Changes to a minibinder against a putative ABC transport system ATP-binding protein

The target is a putative ABC transport system ATP-binding protein from Pseudomonadota.

Target sequence: MNTTLRDSTPVVAMRGVSKAYRLGAVQVPALHAADVDVRSGEMVALTGPSGSGKSTLLHIAGLIDTADAGSYALAGTATMQLDETRRTHLRRNAIGFVFQSFNLVPVMTVAENVEYPLFLDGMPRREARDRVAAMLARVGLADRAKHRPDELSGGQRQRVAIARALVKQPRLLIADEPTANLDSHTADEVIAVIRELCHEAGTACLIATHDDRLTAHCDRVLALRDGAIQ

Starting binder sequence: MDEEVKKLLEKLEKLAKYLEENYPKSPEAKLVYKDVIYAIEQLKKNPEDIIIRIRVIFLLDDIEKFVERLKKENQ

Predicted starting complex, target first:
Amino acid sequence: MNTTLRDSTPVVAMRGVSKAYRLGAVQVPALHAADVDVRSGEMVALTGPSGSGKSTLLHIAGLIDTADAGSYALAGTATMQLDETRRTHLRRNAIGFVFQSFNLVPVMTVAENVEYPLFLDGMPRREARDRVAAMLARVGLADRAKHRPDELSGGQRQRVAIARALVKQPRLLIADEPTANLDSHTADEVIAVIRELCHEAGTACLIATHDDRLTAHCDRVLALRDGAIQ
Amino acid sequence: MDEEVKKLLEKLEKLAKYLEENYPKSPEAKLVYKDVIYAIEQLKKNPEDIIIRIRVIFLLDDIEKFVERLKKENQ
Repeated sequence: MNTTLRDSTPVVAMRGVSKAYRLGAVQVPALHAADVDVRSGEMVALTGPSGSGKSTLLHIAGLIDTADAGSYALAGTATMQLDETRRTHLRRNAIGFVFQSFNLVPVMTVAENVEYPLFLDGMPRREARDRVAAMLARVGLADRAKHRPDELSGGQRQRVAIARALVKQPRLLIADEPTANLDSHTADEVIAVIRELCHEAGTACLIATHDDRLTAHCDRVLALRDGAIQ
Repeated sequence: MDEEVKKLLEKLEKLAKYLEENYPKSPEAKLVYKDVIYAIEQLKKNPEDIIIRIRVIFLLDDIEKFVERLKKENQ
């Protein structure tokens, strides 16, 4: 029974996270003291209009960018004081990222795209192939393992991207508009796959989306407006 | 074009050269080299695309570990 432990130990723990960018002589606030918790196995939607701070929040959560103020602990590790080496190590080991535009490697097959993170980690080839086969079966693409990305539908490509992001068993999955290029039925299927995989693995999932229909599949919704959680 | 993009390109180009010069016959290094070349092309073609930039950052994170492993195995 993992529910109590997940509730007491957030994977994403942000308190008072603030960020501003300089545009010439003007500071443009992007986040105003954001408080965000995402627990193990929890799928949280981040909603709000363009310019509300969603991408800024995801980039800070992903250790791509650093907050100006506040605190952020990822999987129990305080991130604000990490040097670049430790940030790189944490990002590589703990975070998977799913993009709107899939970003699959076109010269690699489906199986190769999913295997690639394990290959870069130096996992033995037999172990890596077994894990990839299991992951492809779970996302419904076992029969597409030898296909290339250009032979797939948009929904199939996104399921490959999800498989790739999760094959290393990260603590956090960040998805930035993962269904923006998909029709609503295909989008529902993709988000259900993310939900199932993250719940079973205990992966925290933070998804930025404009689509209110997609929020119905998430455990919680955080609405962001003008840099503030509502 | 901006300084962050220039920095990423410099890292990728140095990496491509390093792999080609030091591990020209390694099948693993050849696969990584192809991805590095693809990443350079993506970033040069669309330097303002934040999604491509994020992909490159994650790629460089993974390849650092890969190169360390290659060096160790050939010591």

All structures and effects on binding described here are computed predictions, not measurements.

1. The first mutant combines V32I and I57L. Binder V32, on helix 2, rests against target F119, and I57, on helix 3, against target I64 and R91. Together the changes are predicted to hurt binding, so the starting design remains the current lead. The mutant has no reliable placement on the target. Both swaps stay hydrophobic, which suggests that shape matters at one site or both.

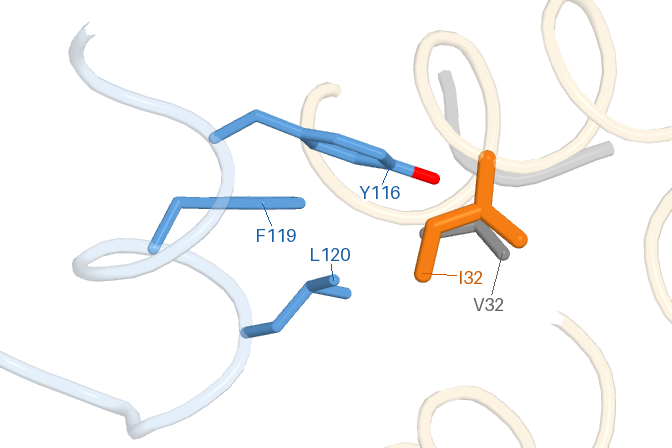
V32I beside target Y116, F119 and L120, with the old side chain gray, the new one orange and target residues blue. Dashes in these pictures mark polar contacts in a single prediction; some don't hold up in repeat predictions, and the text doesn't count them.

2. I51V and D62R both alter helix 3. I51 touches target F99, while D62 touches target L120, lies near D121 and forms a salt bridge with K168. The predicted verdict is a greatly impaired binder, and the pair is dropped. No dependable pose emerges, but the charge reversal is the likelier culprit, since arginine would face the positive target K168.

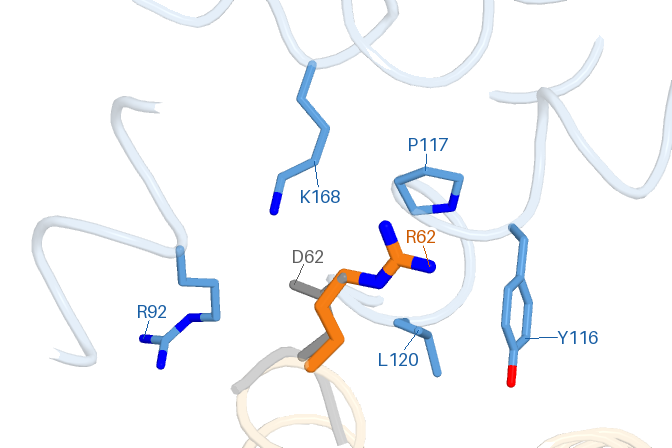
D62R, overlaid on the earlier pose, with target R92, L120 and K168.

3. D35P and L59K replace two binder residues that contact target Y116, with D35 also hydrogen bonding to it. The computed effect on binding is negative, and neither is kept. The binding mode is uncertain. Proline would forfeit the hydrogen bond and could distort helix 2, while lysine would put charge into a hydrophobic contact.

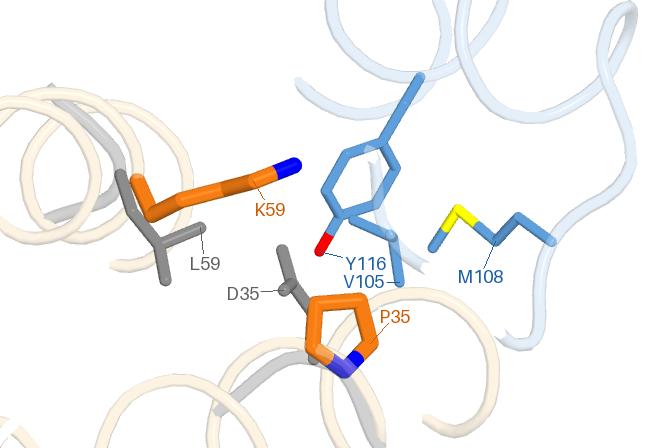
D35P and L59K, overlaid on the earlier pose, with target V105, M108 and Y116.

4. K65H replaces a helix 3 lysine that forms a salt bridge with target D121 but sits close to the positive R92. Carrying K65H, the binder is predicted to bind far better, and it becomes the current lead. H65 contacts both target residues and hydrogen bonds to R92. A largely neutral histidine probably turns repulsion into attraction, outweighing the lost salt bridge.

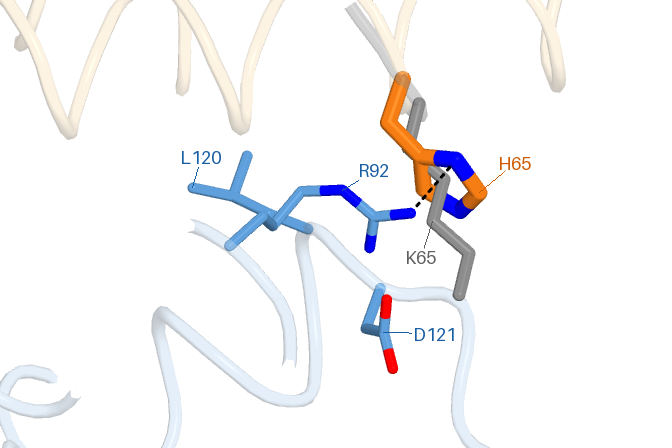
K65H with target R92, L120 and D121.

5. Y38R changes a helix 2 tyrosine that leans on target P106. The result is modelled as a much looser binder than the current lead and is set aside. R38 still touches P106 and adds a hydrogen bond to the backbone of target L104, so the contacts do not explain the loss in this background.

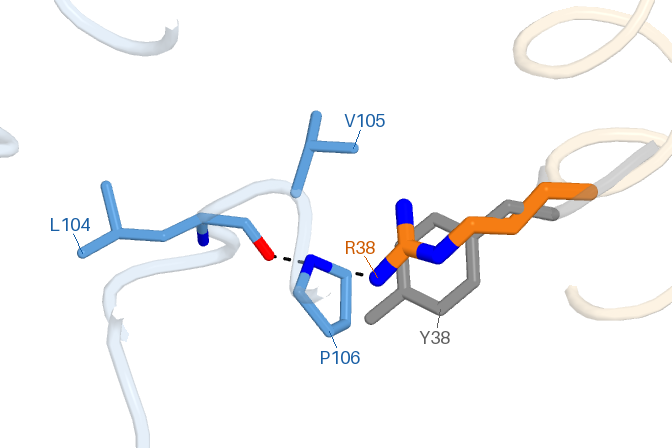
Y38R with target L104, V105 and P106.

6. D62G removes a side chain that, in the current lead, lies against target R92 and L120. With it, the modelled complex seems much more loosely bound, and D62 stays. The mutant cannot be placed with confidence. This version of the binder may depend on those contacts, or may tolerate a flexible glycine in helix 3 poorly.

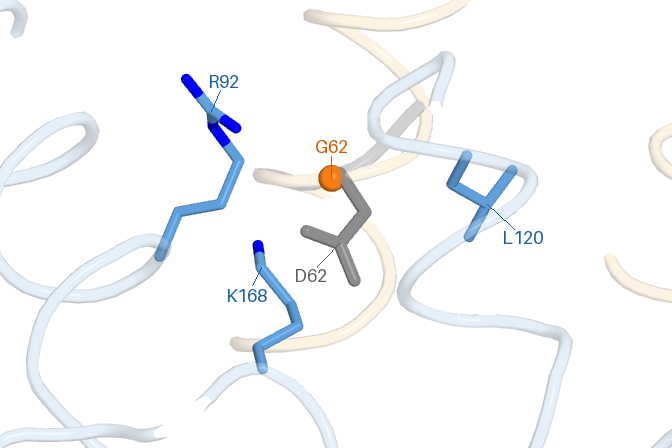
D62G, overlaid on the earlier pose, with target R92, L120 and K168.

7. E28D comes with R55I. On helix 2, E28 touches target F119; on helix 3, R55 touches target N103 and lies near R164. The changes are predicted to help binding, and both enter the current lead. D28 keeps its contact, I55 reaches target F99 as well as N103, and binder I63 now meets target L120. Trading a repelled charge for hydrophobic packing plausibly explains the gain, though neither change is tested alone.

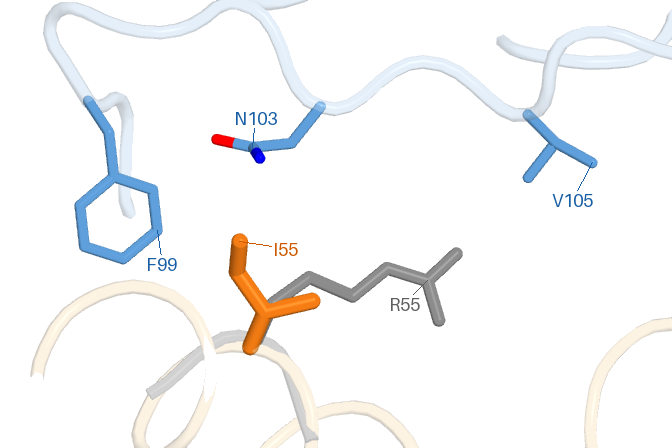
R55I with target F99, N103 and V105.

8. Y38R is now paired with I54V. Y38 touches target P106, and I54, on helix 3, sits among target H59, I64, F97 and F99. The predicted verdict is an improved binder, which becomes the current lead. R38 lies along target V105 and P106, and V54 keeps the same neighbors. Valine may fit this largely hydrophobic pocket better, or arginine may be easier to accommodate with binder R55 gone. The contacts do not settle why this differs from mutant 5.

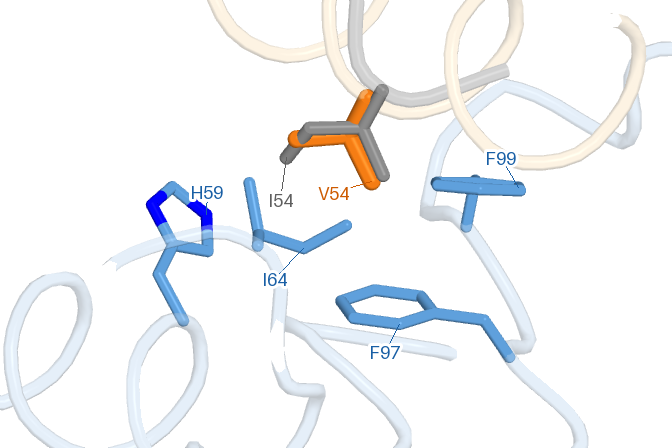
I54V with target H59, I64, F97 and F99.

9. V32Y puts an aromatic ring where the binder's valine meets target F119. The expected effect on binding is strongly negative, and valine stays. There is no trustworthy pose to inspect, but tyrosine is probably too bulky for the space between helix 2 and the target.

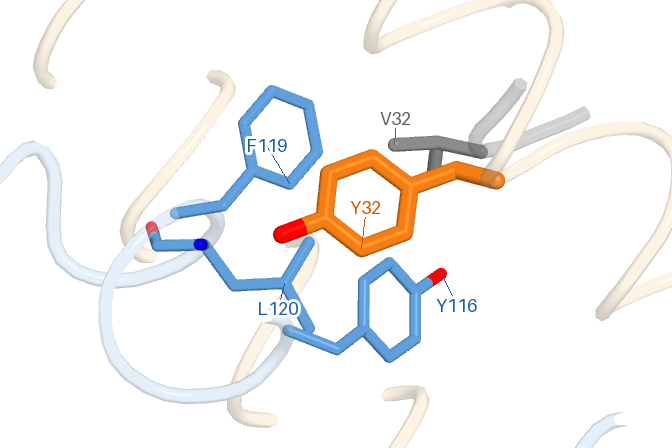
V32Y, overlaid on the earlier pose, with target Y116, F119 and L120.

10. I51Y replaces the helix 3 isoleucine resting on target F99. Carrying it, the binder is predicted to bind about as well as the current lead, which stands. Y51 only grazes target F99 and D176, and binder I57 loses touch with target I64. Position 51 seems tolerant, perhaps because it lies at the edge of the hydrophobic patch.

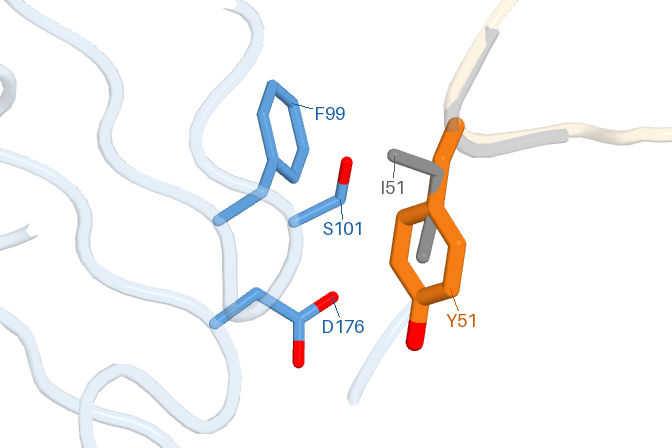
I51Y with target F99, S101 and D176.

11. L15I accompanies D62G. L15, on helix 1, has no consistent target contact, while D62 now touches target R92 and L120 and pairs with K168. The result is modelled as roughly as tight a binder as the current lead and is not adopted. I15 likewise makes no steady contact, and G62 just brushes R92 and L120, without the salt bridge. The changes kept since mutant 6 may make D62 dispensable, or L15I may compensate within the fold.

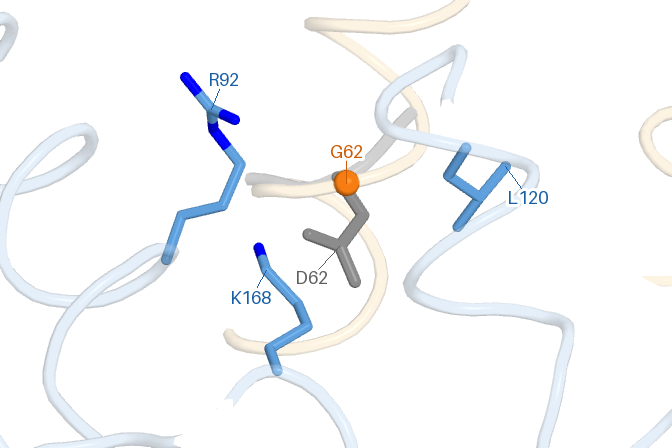
D62G with target R92, L120 and K168.

12. V32A and I57V shorten two hydrophobic side chains, the first against target F119 and the second against target I64 and R91. With them, the predicted complex seems far more loosely bound, so both are discarded. V57 keeps its partners, whereas A32 loses F119 and scarcely reaches target Y116. That suggests underfilling at position 32, although I57V may contribute.

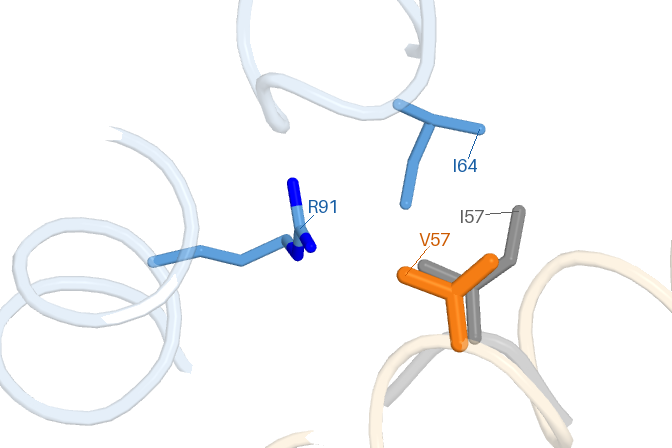
I57V with target I64 and R91.

13. D61Q and D62E alter adjacent acids on helix 3. D61 touches target T88 and R92 and forms a salt bridge with R91; D62 touches target R92 and L120 and forms one with K168. The changes are predicted to hurt binding badly, and both aspartates stay. No convincing pose is found. Because position 62 tolerates glycine in mutant 11, losing the charge at 61 is a plausible cause, but the longer glutamate could also fit poorly.

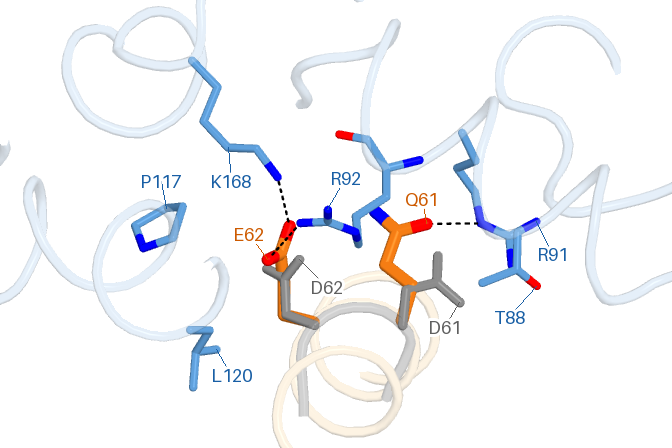
D61Q and D62E with target T88, R91, R92, L120 and K168.

14. L31I and I50V change a helix 2 leucine touching target M108 and a helix 3 isoleucine touching target H59. The computed verdict is a roughly equivalent binder, leaving the current lead in place. I31 skims target M108, Y116 and F119, and V50 hardly meets H59. Close packing at these positions appears to add little.

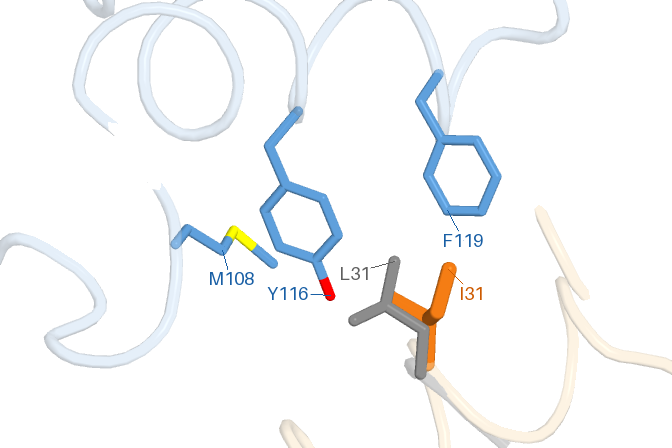
L31I with target M108, Y116 and F119.

15. D28G removes a helix 2 side chain that rests on target F119. The predicted effect on binding is about neutral, and D28 is retained. G28 makes only a glancing contact with F119, and binder V32 loses its contact with that ring. Position 28 probably contributes little, and the sensitivity at 32 may involve more than touching F119.

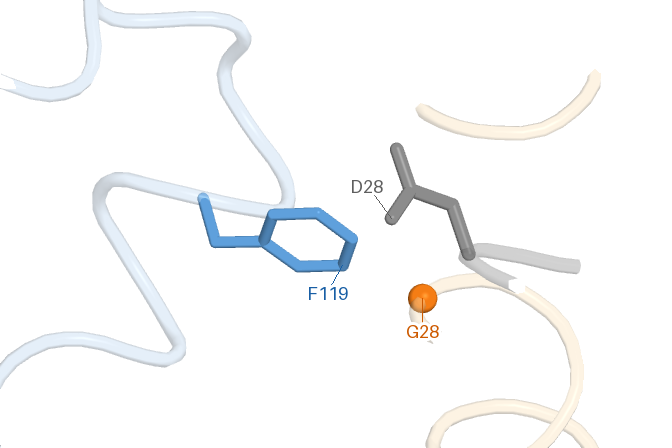
D28G with target F119.

16. D28E and R38Y restore two starting residues, where D28 touches target F119 and R38 touches target V105 and P106. Carrying both, the binder is expected to bind worse than the current lead, which is kept. E28 still meets F119, but Y38 holds only P106. Given the tolerance at 28, this hints that arginine suits position 38 in this background, perhaps by reaching V105.

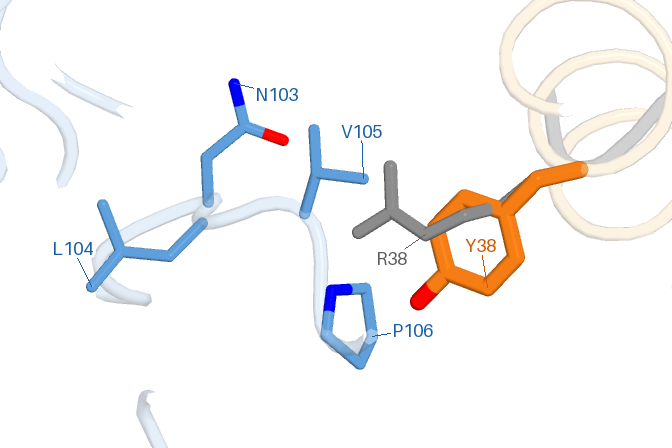
R38Y with target N103, L104, V105 and P106.

17. D35W and Q42L both lie on helix 2. D35 contacts and hydrogen bonds to target Y116, and Q42 just reaches target N103. With these changes, the modelled complex seems much more loosely bound, and neither is kept. L42 remains marginal, while W35 spreads over target M108, Y116, F119 and L120 without the hydrogen bond. Binder F66 loses target F119, and binder R69 loses both its hydrogen bond to the F119 backbone and its contact with target G122. The large indole probably pushes that end of helix 3 away.

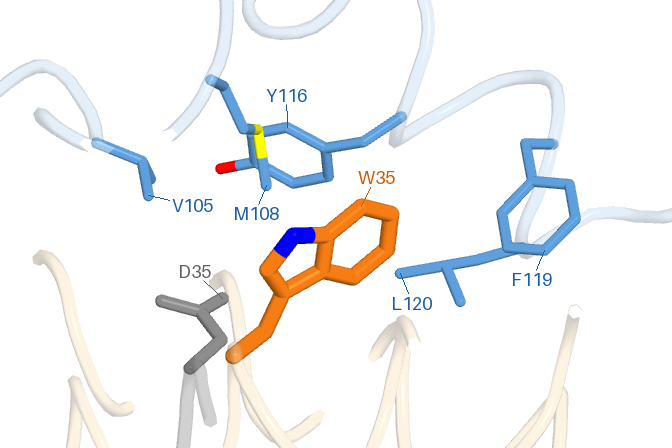
D35W with target M108, Y116, F119 and L120.

The best design overall is mutant 8, which carries E28D, Y38R, I54V, R55I and K65H. It is predicted to bind far better than the start, through a confidently modelled interface.

Final binder sequence: MDEEVKKLLEKLEKLAKYLEENYPKSPDAKLVYKDVIRAIEQLKKNPEDIIIRVIVIFLLDDIEHFVERLKKENQ

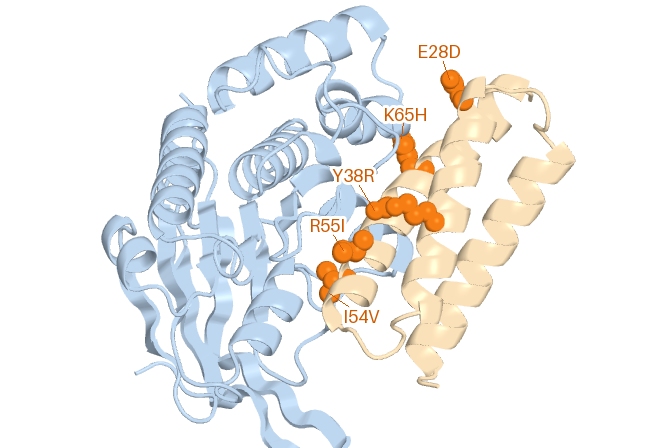
The final complex, with the target pale blue, the binder pale orange and side chains that differ from the start as orange spheres.

The predictions favor a binder whose helix 3 lays hydrophobic side chains (V54, I55, I57 and F58) over the target patch around I64, F97 and F99. Beside it, they favor aspartates at 61 and 62 facing target R91 and K168, although the need for D62 depends on the rest of the sequence. Histidine at 65, next to target R92, is the clearest single gain. Binder F66 and R69, which like F58 are never varied, hold target F119 and L120. On helix 2, the preferred residues are a medium-sized valine at 32, an aspartate at 35 that hydrogen bonds to target Y116, and arginine at 38 only alongside the other retained changes. Positions 28, 31, 50 and 51 look forgiving. The predictions argue against positive charges near target R92, R164 or K168, against enlarging or shrinking residue 32, and against proline or a bulky ring at 35, though much of that evidence comes from paired changes.